Scientist: The target is an Hpt domain protein from Clostridia: MDSEVLKNAGIDFERGVARFLGDRRLYESILVNFLSDNTFAQAKEALKNENYINLYECVHMLKGVAGNTDMIKLYCSTGVLCDYLRKWDNIDSYMIIPLFREVEEAYYSVMLGIVTAKEA

The starting binder is a nanobody: QVQLQESGGGLVQPGGSLRLSCAASGFILSIQEMNWVRQAPEKGLEWVSAIEPFNSGTYYKDSVKGRFTVSRDNAKNTLYLQMNSLKPEDAAQYYCAKGIDWPGDDFDYRGQGTQVTVSS

A model of the two together, with the target as the first chain:
């Protein structure tokens, strides 16, 4: 896969390969498998239905995946949203939306980057 | 140019089914988040369901989950909404929409809509 395309998409390819002990093919397969991950769709559904408990669980899961695969922008944006949601007792949907849009932008950047780098 | 044309609405009894179609032109439907929204008389636009780009993940408003199914046929560039177990509260003008205007009442593009009527 093209590492420069992945870098521009917010994926630290070299750090990701190092995390998997230099196994480039394994890391690339994990990135491709992320295209089938439904966690973001579940997070978006939860937010659209104002299910903030499920939203937190989904965003926290996505943060874990992003951190373990060196999707830096997605990891940071999910982290910020998780920190806000952890407050529980004073959730304001107008405060959540811009944080979730950062997650969404990072997520779609990663998805497009993987698809583009896979075809190259 | 981007064009969307909804069809498949009609009159149905409570508990009945309808399948809505949305023919898209001017863009590749499979790389866009596509939404179904509806508007009942005297009400604003209500988001109903969406389908993700790339992995075709789907998500739904809680009131329709389990009864409605969104799908697409990439070869026909067409979005579908299968509506089962229809209720009087589902009666509305239904639109497909390109975009991610969330909590969006200003989608980038939508068609002219198709009317769903549920008579008791």
């Amino acid at each position: 896969m093209d590492s420069e395309v992945l870098k521009n998409a917010g994926i630290d390819f070299e750090r990701g390969v190092a995390r998997f002990l230099g196994d480039r093919r394994l890391y690339e397969s994990i990135l491709v498998n992320f295209l089938s991950d439904n966690t973001f769709a579940q997070a978006k559904e939860a937010l659209k239905n104002e299910n903030y408990i499920n939203l937190y669980e989904c965003v926290h899961m996505l943060k874990g995946v992003a951190g373990n695969t060196d999707m830096i922008k997605l990891y940071c944006s999910t982290g910020v949203l998780c920190d806000y949601l952890r407050k529980w007792d004073n959730i304001d949907s107008y405060m959540i939306i811009p944080l979730f849009r950062e997650v969404e932008e990072a997520y779609y950047s990663v998805m497009l980057g993987i698809v583009t780098a896979k075809e190259a | 140019q981007v064009q969307l044309q909804e069809s498949g609405g009609g009159l149905v009894q409570p508990g009945g089914s309808l399948r809505l179609s949305c023919a898209a032109s001017g863009f590749i439907l499979s790389i866009q988040e596509m939404n179904w929204v509806r508007q009942a008389p005297e009400k604003g636009l209500e988001w109903v369901s969406a389908i993700e780009p790339f992995n075709s993940g789907t998500y739904y408003k809680d009131s329709v989950k389990g009864r409605f199914t969104v799908s697409r046929d990439n070869a026909k560039n067409t979005l579908y909404l299968q509506m089962n177990s229809l209720k009087p509260e589902d009666a509305a003008q239904y639109y497909c929409a390109k975009g991610i205007d969330w909590p969006g009442d200003d989608f980038d593009y939508r068609g002219q809509g198709t009317q769903v009527t549920v008579s008791s």

Where do they meet?

Colleague: The structures here are models, so every effect on binding is a prediction rather than a measurement. The site is mostly helical, drawn from target residues L35 to N49 and I97 to V115. The binder's CDR1 loop reaches target K44, CDR2 spreads from target L35 across A41 to Y108 and M111, and CDR3 lies against target L47, I97 and F100. The framework meets target E45, K48 and N49.

Scientist: What happens with T58D/P103I, in the binder's CDR2 and CDR3?

Colleague: It ranks far worse than the start. Binder T58 only grazes target E45, while P103 rests against target I97. The mutant cannot be placed reliably. An acid near E45 or the loss of proline's rigidity could be responsible, but the two mutations cannot be separated.

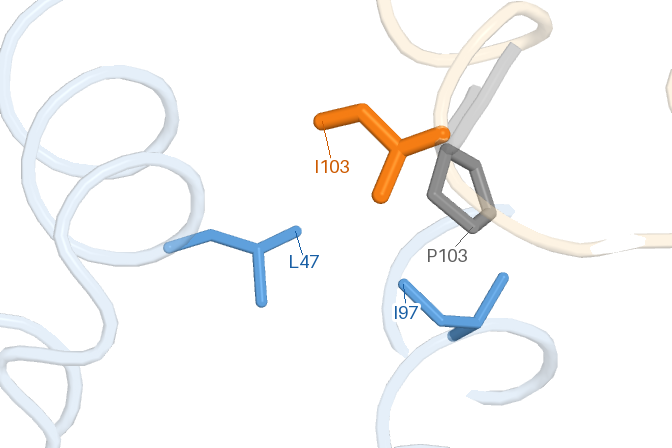
P103I near target L47 and I97, with the old side chain gray, the new one orange and target residues blue. Dashes in these pictures mark polar contacts in a single prediction; the description keeps to bonds found in a majority of the models.

Scientist: And E33D, in CDR1?

Colleague: That mutant is predicted to bind far worse than the start. Binder E33 forms a salt bridge with target K44, despite lying near target E104. With aspartate the binding mode is uncertain; perhaps the shorter acid cannot reach the lysine.

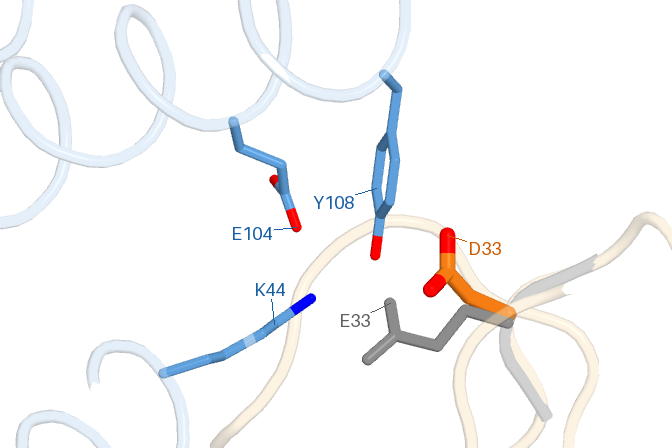
E33D laid onto the earlier design's pose, with target K44, E104 and Y108.

Scientist: How does W102F fare in CDR3?

Colleague: It underperforms the start in silico. Binder W102 lies against target K44, L47 and F100, and the mutant has no dependable placement. A single ring may cover too little of that surface.

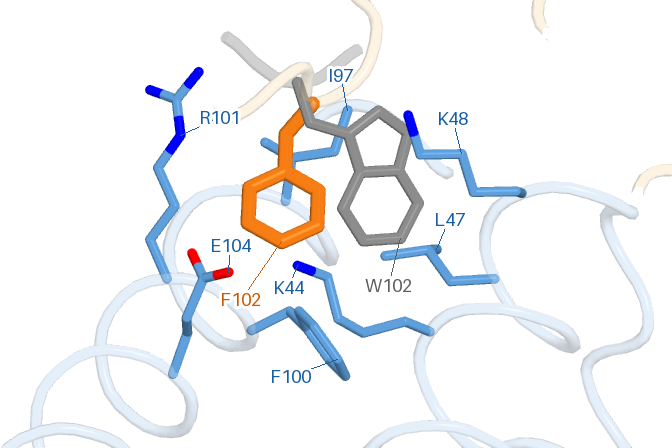
W102F amid target K44, L47, K48, I97, F100, R101 and E104.

Scientist: What about F54I, in CDR2?

Colleague: It is predicted to bind better and becomes the best design so far. Phenylalanine contacts target M111 and L112, whereas isoleucine contacts M111 and V115. Both are hydrophobic, so the smaller, branched shape may simply fit this nonpolar stretch of helix better.

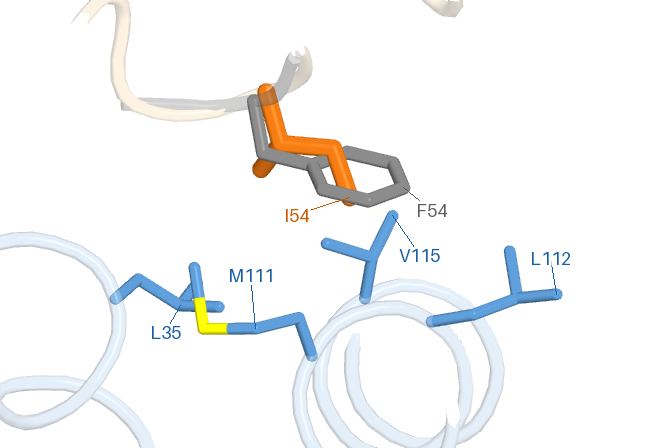
F54I beside target L35, M111, L112 and V115.

Scientist: With F54I carried forward, what does W102L do?

Colleague: It is predicted to be very damaging. In this design, binder W102 touches target L47, I97, F100 and R101 and hydrogen-bonds to E104. Leucine retains only R101. It has neither the broad ring nor its NH donor, which plausibly explains the cost.

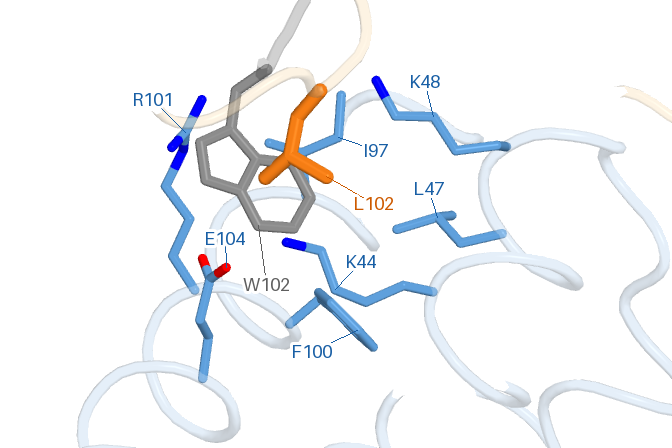
W102L with target K44, L47, K48, I97, F100, R101 and E104.

Scientist: And G57E/I100F, spanning CDR2 and CDR3?

Colleague: The pair ranks better, so both join F54I in the best design so far. Binder G57 only brushes target N38 and A41, while glutamate has a side chain to lay against them. Binder I100 leans on target E104, but phenylalanine merely skims K44 and E104. Binder E52 also gains a salt bridge to target K44. This comparison alone cannot apportion the credit.

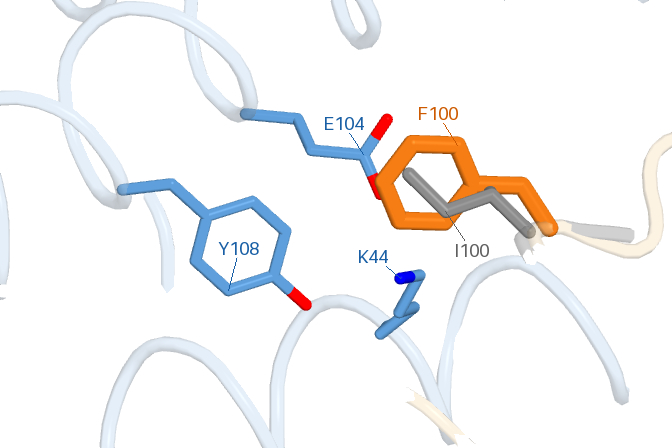
I100F near target K44, E104 and Y108.

Scientist: What if the CDR1 charge is reversed, with E33R?

Colleague: That is expected to hurt badly. Binder E33 still pairs with target K44, and the arginine mutant yields no trustworthy complex. Although a positive charge might suit nearby target E104, this result and E33D suggest that pairing with K44 matters more, and takes both charge and reach.

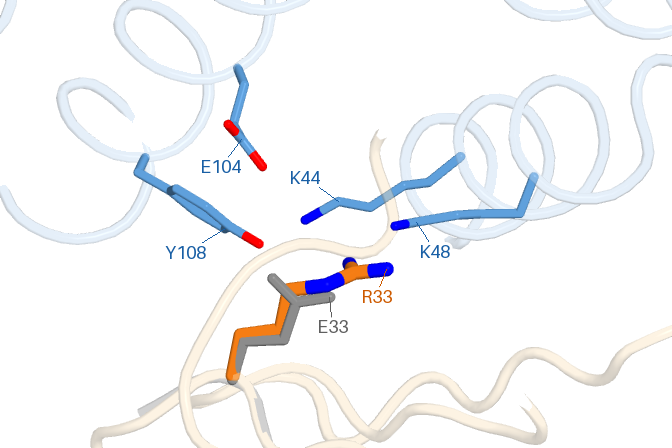
E33R laid onto the earlier design's pose, with target K44, K48, E104 and Y108.

Scientist: How about D101E, in CDR3?

Colleague: It ranks about the same and is not kept. Binder D101 holds target K48 through a salt bridge and a backbone hydrogen bond. The longer glutamate pairs with target R101 instead, so one charged partner may compensate for the other.

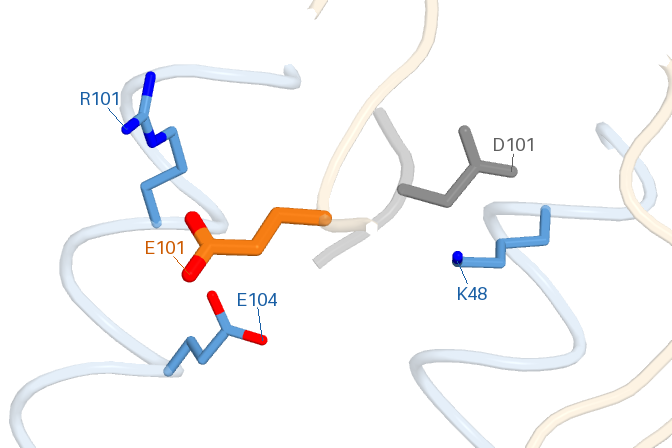
D101E with target K48, R101 and E104.

Scientist: What comes of Y59F/F100Y, in the binder's CDR2 and CDR3?

Colleague: This mutant is predicted to bind worse than the best design so far. Binder Y59 lies along target A41, K44 and E45; without its hydroxyl, the ring exchanges A41 for K48, which binder W102 now touches too. Tyrosine at binder position 100 makes no lasting contact. Losing the hydroxyl at 59 may matter, but either mutation could be at fault.

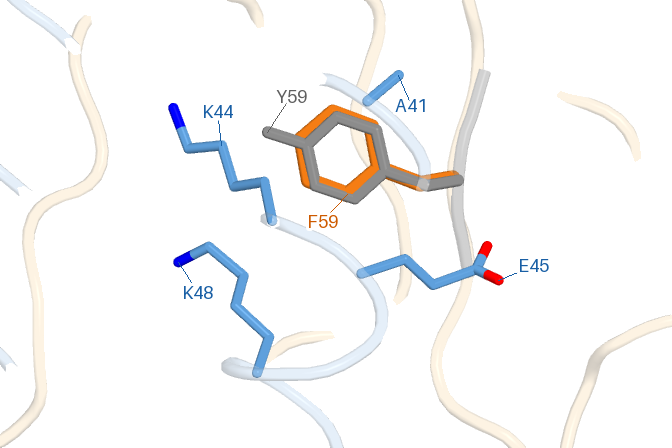
Y59F against target A41, K44, E45 and K48.

Scientist: And E57Y, in CDR2?

Colleague: It is predicted to be tolerated, with no gain, so E57 stays. Tyrosine keeps target N38, gives up A41, and reaches S36, hydrogen-bonding to its backbone. Meanwhile binder N55 loses target M111, and binder W102 loses target L47. The changes may cancel, and a negative charge at 57 seems unnecessary.

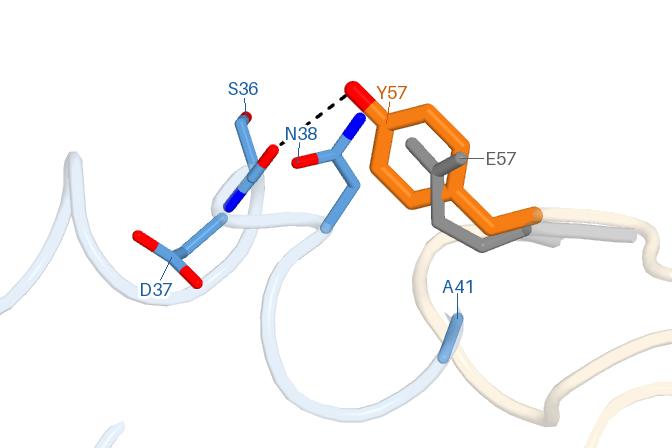
E57Y beside target S36, D37, N38 and A41.

Scientist: What does reverting the binder with F100I show?

Colleague: The ranking is essentially unchanged, and binder F100 is retained. Its glancing contacts with target K44 and E104 disappear, isoleucine finds no consistent partner, and binder P103 loses target I97. Because this mutant still carries G57E, that mutation probably supplies the benefit of G57E/I100F.

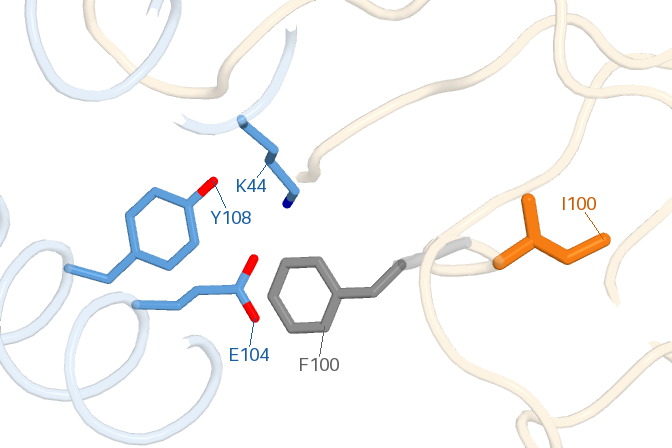
F100I near target K44, E104 and Y108.

Scientist: And its neighbor, with D101F?

Colleague: That is expected neither to help nor to hurt, so D101 remains. Phenylalanine gives up the salt bridge to target K48 but preserves the backbone hydrogen bond. Binder W102 trades target R101 for K48, and binder P103 leaves target I97. The salt bridge appears dispensable.

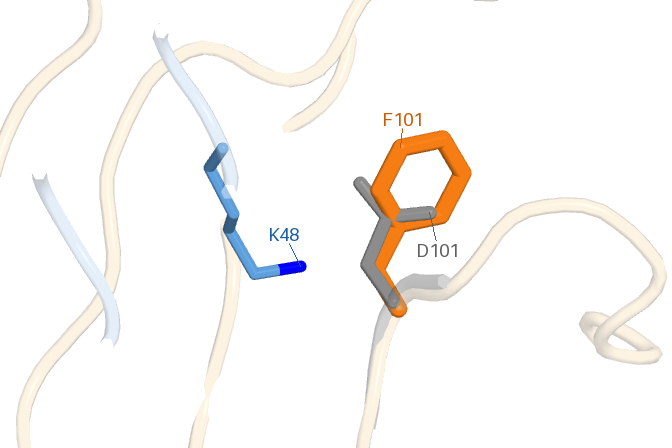
D101F next to target K48.

Scientist: How does W102M compare?

Colleague: It ranks far worse than the best design so far. Methionine keeps tryptophan's contacts with target L47, F100 and R101 but misses I97, and binder D101 loses its salt bridge to target K48. Those losses hardly explain so large a drop; a flexible chain may be a poor substitute for a rigid, flat ring.

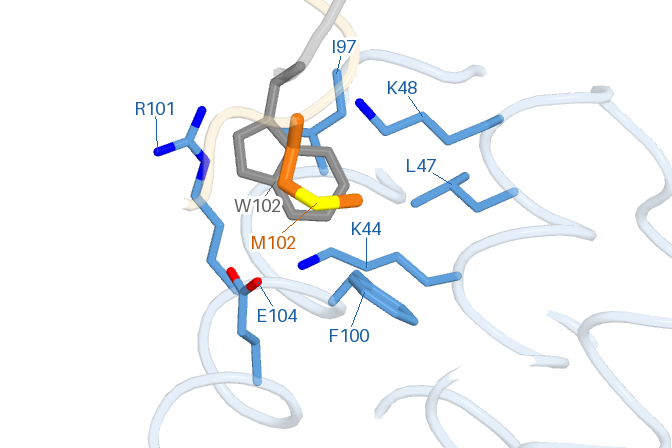
W102M among target K44, L47, K48, I97, F100, R101 and E104.

Scientist: What about I54W/F100Y in the binder?

Colleague: Together they underperform in silico. Binder I54 touches target M111 here, and tryptophan adds L112 and V115, while binder Y100 settles against target E104. However, binder E52 loses its contact with target F40, its salt bridge to K44 and its hydrogen bond to Y108, turning to A41 and Y107. Bulk at 54 may displace CDR2, although F100Y, also present in Y59F/F100Y, could contribute.

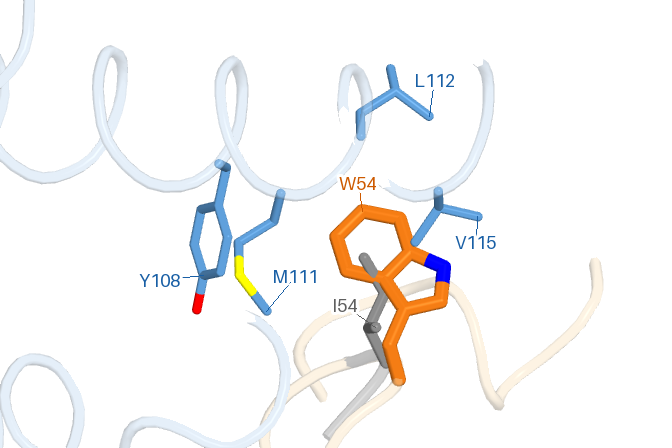
I54W beside target Y108, M111, L112 and V115.

Scientist: What is the prediction for N55I, in CDR2?

Colleague: It is expected to hurt severely. Binder N55 hydrogen-bonds to the backbone of target L35 and D37 and to Y107, and touches M111. The mutant's position on the target is unresolved. Isoleucine's side chain cannot make hydrogen bonds, which is the likely reason.

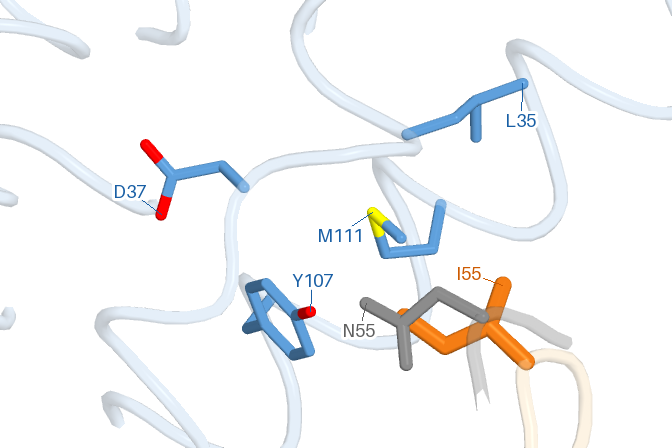
N55I with target L35, D37, Y107 and M111.

Scientist: And I28T, in CDR1?

Colleague: It outperforms the best design so far in silico and takes its place. Neither isoleucine nor the more polar threonine engages the target consistently, so the contacts do not explain the gain.

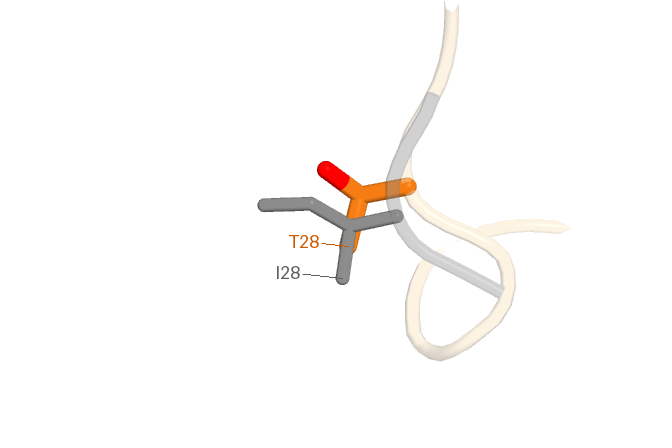
I28T, with no target residue close enough to be drawn.

Scientist: With I28T included, how does Y59W do in CDR2?

Colleague: It ranks worse. Tryptophan still covers target A41, K44 and E45 but lacks tyrosine's hydrogen bond to K44. Binder N55 also loses its hydrogen bond to target Y107 and its contact with M111, suggesting that the larger ring disturbs the loop.

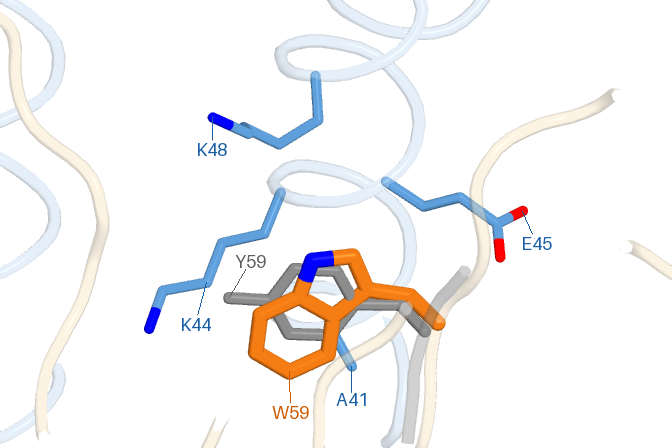
Y59W against target A41, K44, E45 and K48.

Scientist: What about W102Q, in CDR3?

Colleague: The mutant is predicted to bind worse. Tryptophan here spans target I97, F100 and R101, while glutamine reaches only R101. Binder F100 gains contacts with target E104 and Y108, and binder D101 with target K48, but these apparently cannot make up for the missing ring.

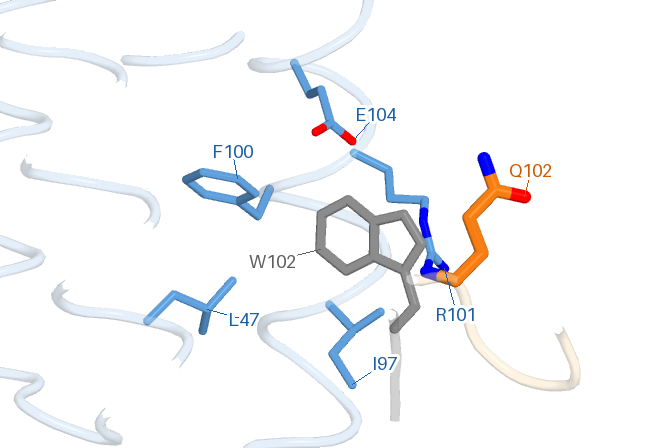
W102Q with target L47, I97, F100, R101 and E104.

Scientist: And Y59R?

Colleague: That is predicted to be highly damaging. Like tyrosine, arginine runs along target A41, K44 and E45, but it replaces the hydrogen bond to K44 with a positive charge beside that lysine. Repulsion is the probable cause.

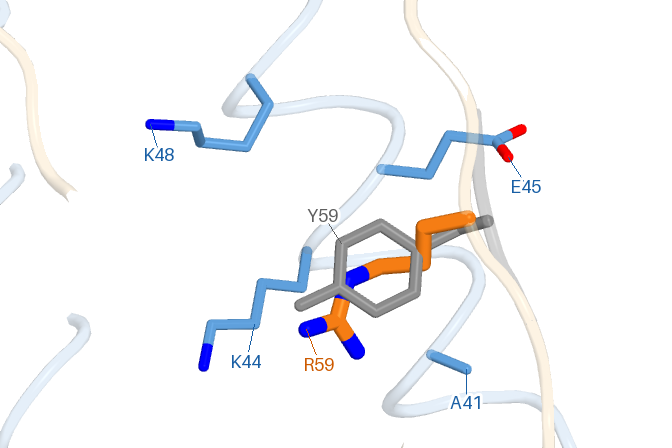
Y59R near target A41, K44, E45 and K48.

Scientist: Which design ranks best overall?

Colleague: The one carrying I28T/F54I/G57E/I100F. It is predicted to bind far better than the start, and its interface is modeled with confidence. Its sequence is: QVQLQESGGGLVQPGGSLRLSCAASGFTLSIQEMNWVRQAPEKGLEWVSAIEPINSETYYKDSVKGRFTVSRDNAKNTLYLQMNSLKPEDAAQYYCAKGFDWPGDDFDYRGQGTQVTVSS

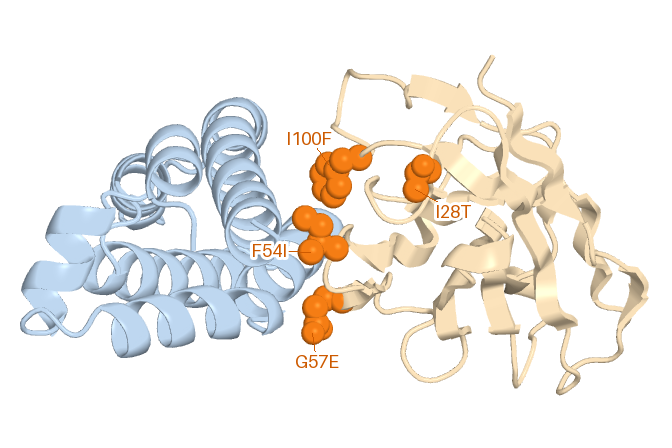
The final complex, with the target pale blue, the binder pale orange and the I28T/F54I/G57E/I100F side chains as orange spheres.

Scientist: So what does this target want from a binder?

Colleague: The predictions favor surrounding target K44 with acids and a hydrogen-bond partner: binder E33, E52 and Y59, although 52 itself is never varied. They favor asparagine at binder 55, bonding to the target backbone at L35 and D37, and tryptophan at binder 102, covering target I97, F100 and R101. A compact hydrophobic residue at binder 54 suits target M111, and at binder 57 either glutamate or tyrosine serves beside target N38. Threonine at binder 28 is preferred for no evident reason.

Binder position 101 accepts aspartate, glutamate or phenylalanine, and 100 accepts isoleucine or phenylalanine, while tyrosine there appears only in pairs that rank worse. The predictions argue against shortening binder E33, putting arginine at 33 or 59, enlarging Y59 to tryptophan, removing the amide at 55, or giving 102 a smaller side chain, whether polar or hydrophobic.